The target is a sulfurtransferase, or possibly one domain of it. Its binding site is made of helices and loops, where arginine and lysine side chains lie alongside tyrosines and a proline.

Target sequence: MADILGAKVDEEGFLVDLGDWSKEIAEQMAKDDDVSLSEEHWDVINFLREYFEEYQIAPAVRVLTKAIAKRMGKDKGNSKYLYSLFPYGPGKQGCRFAGLPKPTGCI

The starting design was a helical minibinder of 88 residues: SMRRYVERLEELIEEAKTRPLEEVMREAYEVLEEGRRRYGGVFSPLIENIRDDLREEEKEGFSNSEDDREDLRGFLEATVLKIEEAMQ

Helices 3 and 4 of the binder formed the interface. Their acidic residues paired with the target's R62, K74 and K92, while uncharged ones rested against its Y83, P87 and Y88. All structures here are predictions, and every outcome was computed from them, with nothing measured.

## Round 1: D68→T and E77→D

Together, D68→T and E77→D were predicted to be severely damaging. On helix 4, D68 had formed a salt bridge with the target's R62, and E77 had lain against its K80. The variant could not be placed reliably, so either the lost charge or the shorter reach may have mattered.

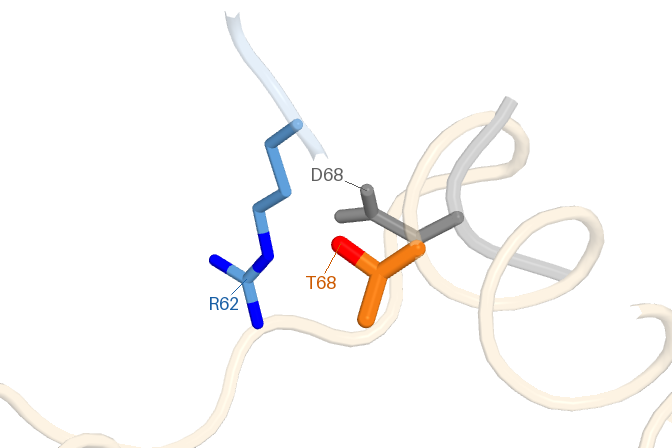
D68→T beside the target's R62, with the old side chain gray, the new one orange and target residues blue. Each close-up shows one of several predicted models, with close polar atoms joined by dashes; a bond that most other predictions lack is treated as absent in the text.

## Round 2: E57→W and D71→R

Computed binding went down sharply with E57→W and D71→R. E57, on helix 3, had paired with the target's R62, and D71, on helix 4, had hydrogen-bonded to its S79. No dependable complex emerged, plausibly because two acids gave way to bulk and positive charge beside a basic surface.

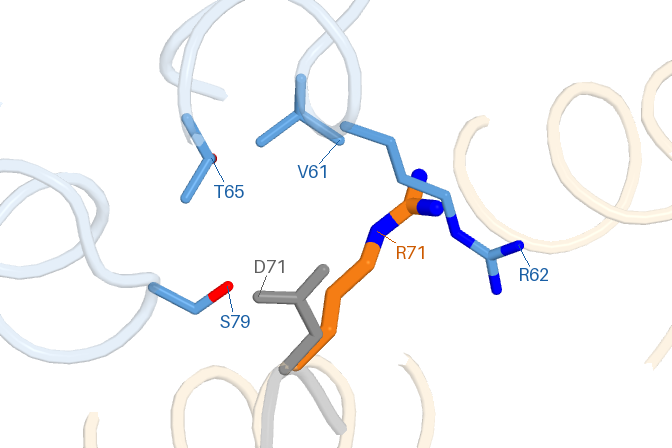
D71→R overlaid on the earlier pose, near the target's V61, R62, T65 and S79.

## Round 3: E57→L and E60→R

The helix 3 edits E57→L and E60→R were far inferior by the score. Leucine could not keep E57's salt bridge to the target's R62, and arginine at position 60, previously without a lasting contact, may have added repulsion. The variant's placement was uncertain, and the start remained the best design so far.

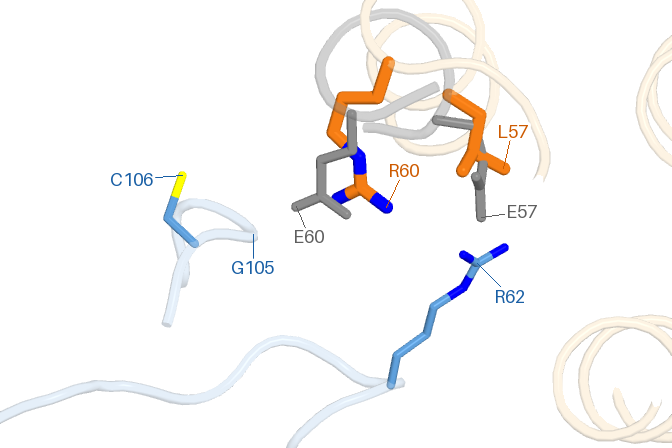
E57→L and E60→R overlaid on the earlier pose, with the target's R62, G105 and C106.

## Round 4: D53→F and E60→F

D53→F and E60→F, also on helix 3, were predicted to stabilize the complex and were carried forward. F60 settled against the target's R62, whose flat guanidinium group suits an aromatic partner, while F53 only grazed its S79 and Y83. The binder's E56 gained packing against A60 and R62, though E57 lost its own against R62. Neither edit can take sole credit.

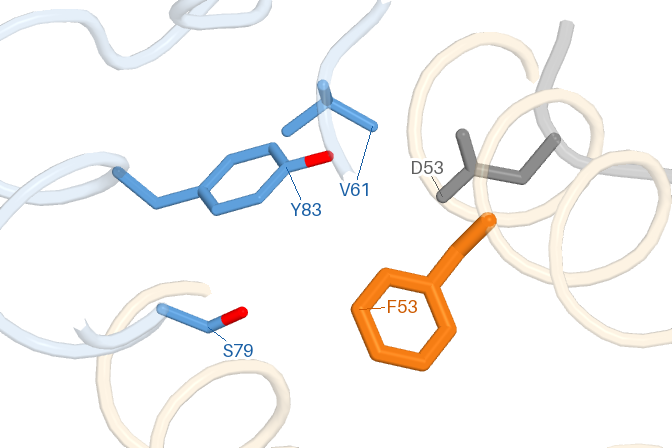
D53→F with the target's V61, S79 and Y83.

## Round 5: F75→V

F75→V, on helix 4, was expected to reduce affinity. Valine still met the target's Y83, but probably covered less of the ring than phenylalanine had. The binder's E56 also lost its contact with A60.

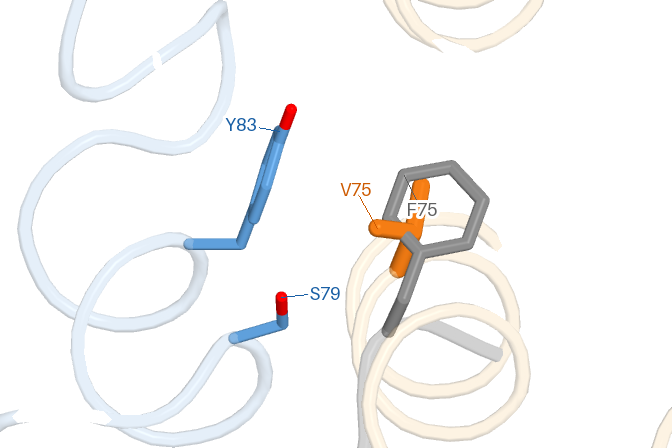
F75→V beside the target's S79 and Y83.

## Round 6: E56→R

E56→R was predicted to destabilize the complex greatly. From helix 3, E56 had nestled against the target's A60, V61 and R62, hydrogen-bonding to the backbone of the latter two. Arginine cannot accept hydrogen bonds as a carboxylate does, which may explain why no convincing binding mode appeared.

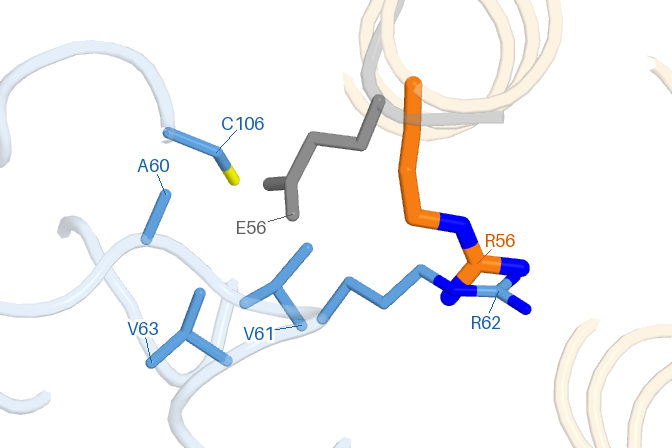
E56→R overlaid on the earlier pose, among the target's A60, V61, R62 and V63.

## Round 7: G74→Y and E77→Q

With G74→Y and E77→Q on helix 4, computed binding fell steeply. G74 had skimmed the target's S79 and K80, and E77 by now formed a salt bridge with K80. Tyrosine may have been too large, and glutamine lacks the charge, but the modelled complex was too uncertain to confirm either explanation.

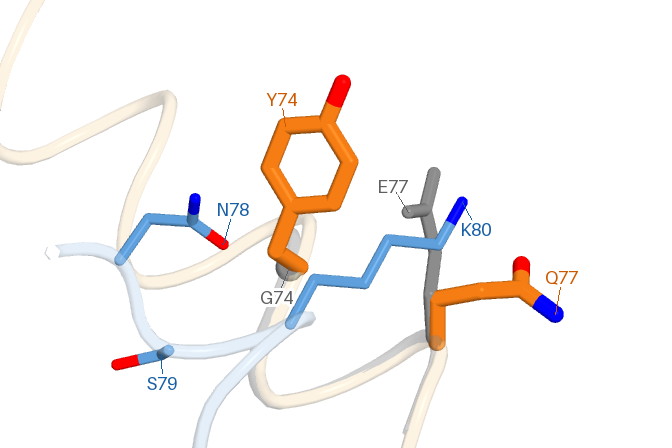
G74→Y and E77→Q overlaid on the earlier pose, facing the target's N78, S79 and K80.

## Round 8: P45→I

P45→I was predicted to be advantageous and joined the best design so far. Both side chains leaned on the target's Y88, and the binder's N49 and K82 lost contact with that ring, so the contacts do not explain the gain. Isoleucine may have offered a better hydrophobic fit or suited helix 3 better.

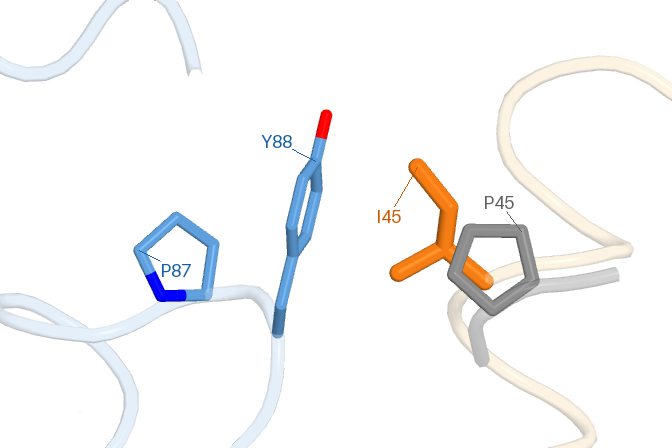
P45→I next to the target's P87 and Y88.

## Round 9: F53→N and D71→T

A large loss of affinity was expected from F53→N with D71→T. F53 had lightly touched the target's S79 and Y83, and D71 had hydrogen-bonded to both the side chain and backbone of S79. Losing the ring, the carboxylate or both could have been responsible, as the variant had no trustworthy placement to inspect.

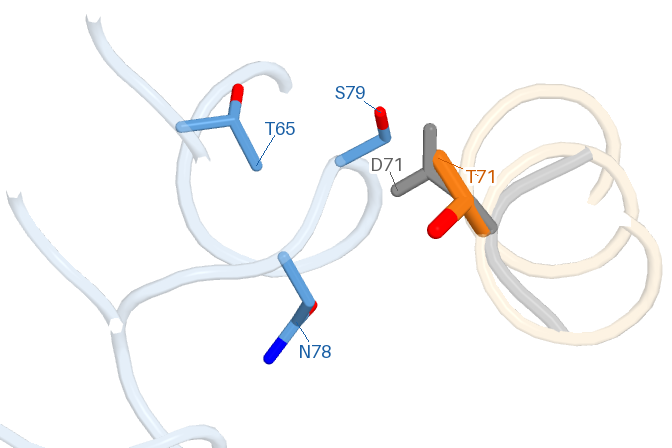
D71→T overlaid on the earlier pose, near the target's T65, N78 and S79.

## Round 10: K59→W and D71→S

By the score, K59→W with D71→S was greatly inferior. On helix 3, tryptophan brushed the target's G105 and C106 just as lysine had. S71 kept a hydrogen bond to the target's S79 but lost the one to its backbone, and the binder's E56 slipped off R62. These changes point tentatively to position 71.

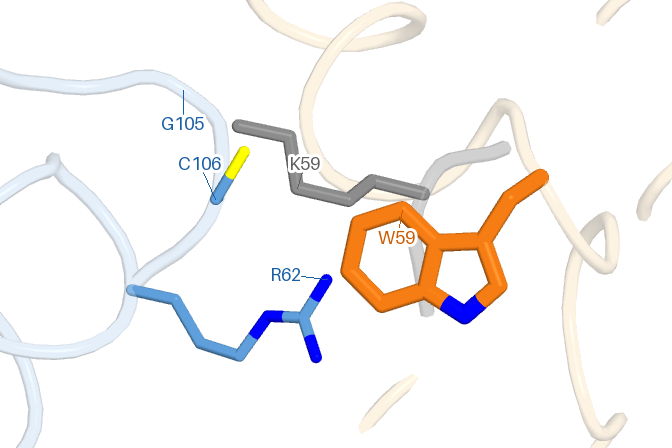
K59→W with the old binder overlaid on the new pose, near the target's R62, G105 and C106.

## Round 11: R55→A and L72→F

Computed binding went up strongly with R55→A and L72→F, and both were kept. Neither original residue had held a steady target contact. Afterwards A55, on helix 3, just reached the target's G105, while F72, on helix 4, stayed out of contact. Elsewhere, the binder's E48 gained a salt bridge to K92, and its D52 and D71 gained packing against C106 and S79, respectively. Less positive charge or altered internal packing may have seated the helices better.

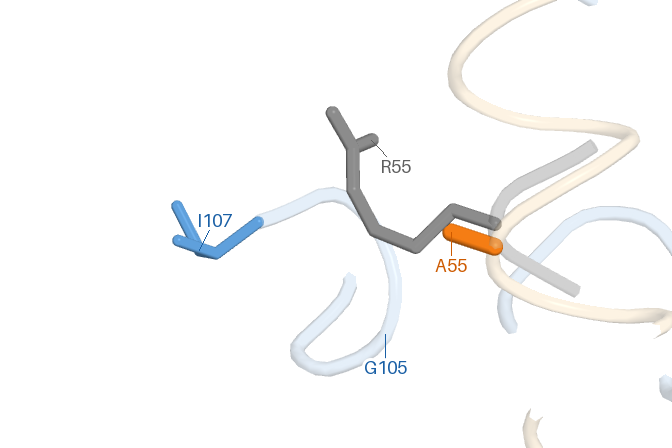
R55→A near the target's G105 and I107.

## Round 12: D68→Y

D68→Y was predicted to be highly damaging. The salt bridge to the target's R62 disappeared, and tyrosine found no stable partner. The binder's E48 and E57 lost their salt bridges too, and extra packing around the target's Y83 apparently could not compensate.

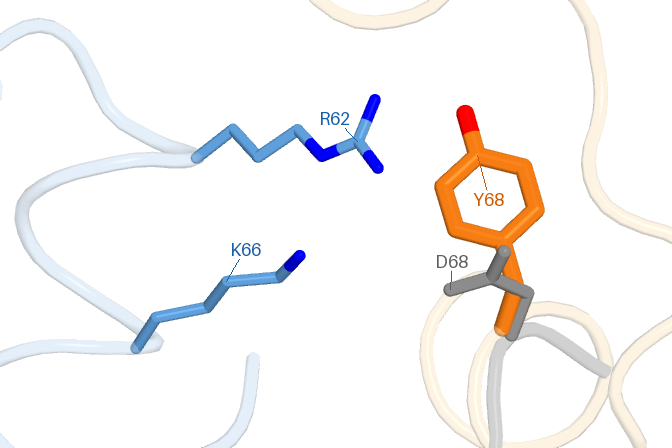
D68→Y with the target's R62 and K66.

## Round 13: F53→M

F53→M was inferior by the score. Yet methionine lay against the target's Y83, which phenylalanine had only grazed, and the binder's N49 and E56 gained hydrogen bonds to the target's backbone. The contacts leave this result unexplained, though a rigid ring may support the interface better than a flexible chain.

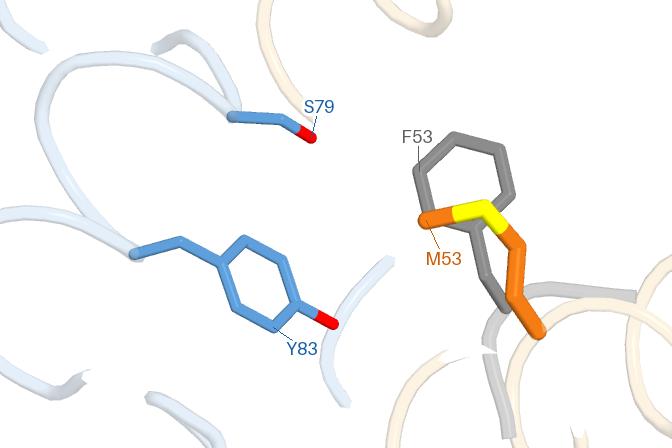
F53→M beside the target's S79 and Y83.

## Round 14: D52→Y and E57→Y

D52→Y and E57→Y were expected to reduce affinity substantially. Y52 met the target's V61, G105 and C106, and Y57 met its R62, but the acids' salt bridges to K92 and R62 were gone. The binder's D71 also lost part of its hold on S79. Aromatic packing seemed a poor substitute for charge pairing here.

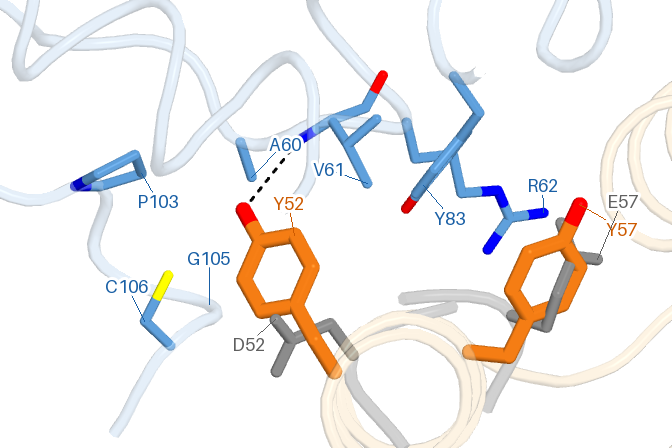
D52→Y and E57→Y amid target residues including V61, R62, G105 and C106.

## Round 15: D71→T

On its own, D71→T was predicted to destabilize the complex severely. Aspartate had fitted against the target's S79 and bonded to its side chain and backbone, whereas threonine bonded to S79 only through its own backbone. The binder's D52 and E56 lost packing as well. This edit alone might therefore have sufficed for the decline in round 9.

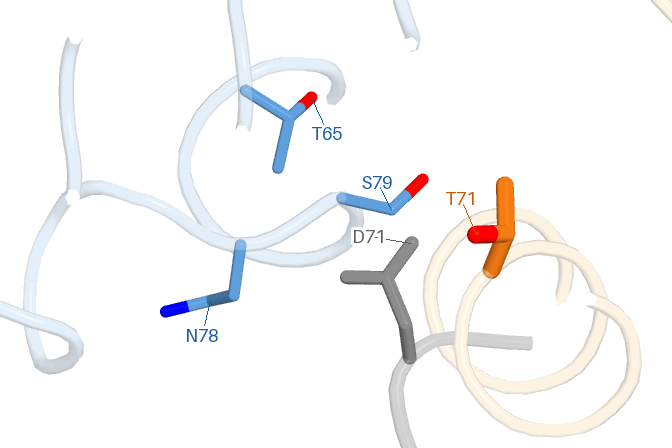
D71→T with the target's T65, N78 and S79.

## Round 16: F75→Y and E77→Y

F75→Y with E77→Y sent computed binding far down. Packing against the target's Y83 and K80 persisted, but the salt bridge from position 77 to K80 was lost. That is a likely cause, although the added hydroxyl at position 75 may have contributed.

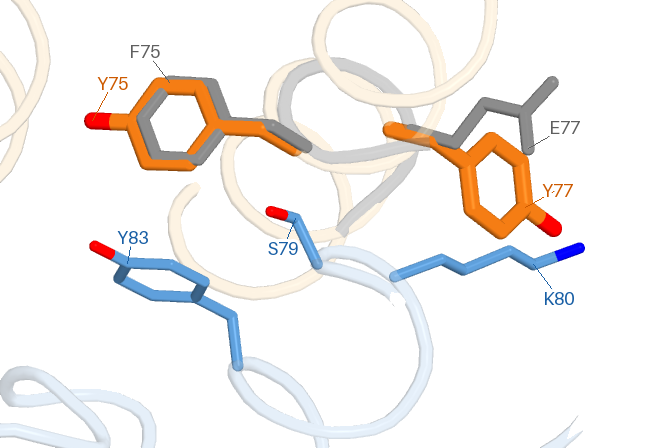
F75→Y and E77→Y facing the target's S79, K80 and Y83.

## Round 17: L9→F and F53→D

The pair L9→F and F53→D was predicted to be very damaging. Position 9, on helix 1, had no lasting target contact before or after. D53 gave up the light contacts with the target's S79 and Y83, and the binder's F60 came away from R62. This fits a preference for phenylalanine at position 53, though F9 could have disturbed the fold.

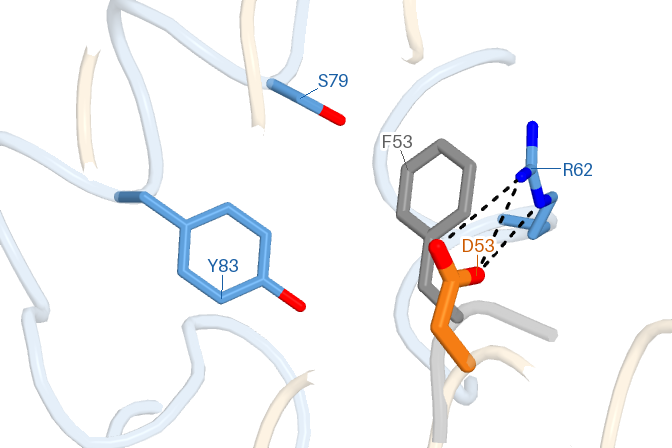
F53→D near the target's R62, S79 and Y83.

## The final design and its interface

The best design overall came from round 11 and carried P45→I, D53→F, R55→A, E60→F and L72→F. It was far superior to the start by the score, and its interface was predicted with confidence.

Final sequence: SMRRYVERLEELIEEAKTRPLEEVMREAYEVLEEGRRRYGGVFSILIENIRDFLAEEEKFGFSNSEDDREDFRGFLEATVLKIEEAMQ

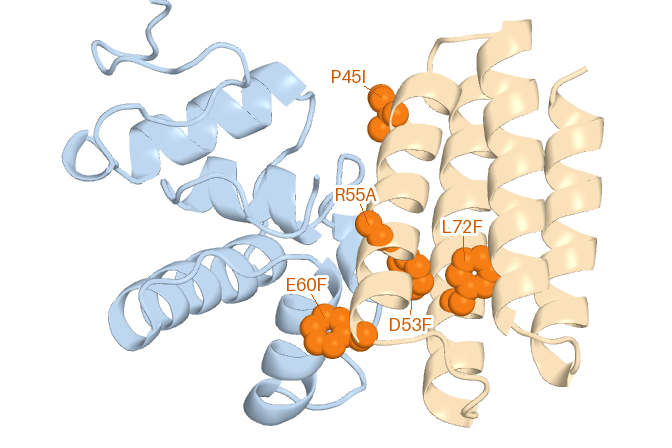
The final complex, with the target pale blue, the binder pale orange and side chains that differ from the start as orange spheres.

The predictions favored a binder that answers the target's basic residues with acids: E48 and D52 for K92, E57 and D68 for R62, D67 for K74, and E77 for K80. They also favored E56 against the target's A60 to R62 stretch and D71 for hydrogen bonding to its S79. Single edits gave the clearest support for E56, D68 and D71.

Around these acids, the preferred binder placed hydrophobic I45 against the target's Y88, aromatic F75 and F53 at or near Y83, and F60 against R62 and V63. Its N49 and K82, never edited, engaged the target's P87, while A55 and F72 were favored as a pair, perhaps indirectly. The predictions argued against exchanging the paired acids for neutral or basic residues, replacing the phenylalanines at positions 53 and 75 and, less certainly, adding bulk at the binder's G74.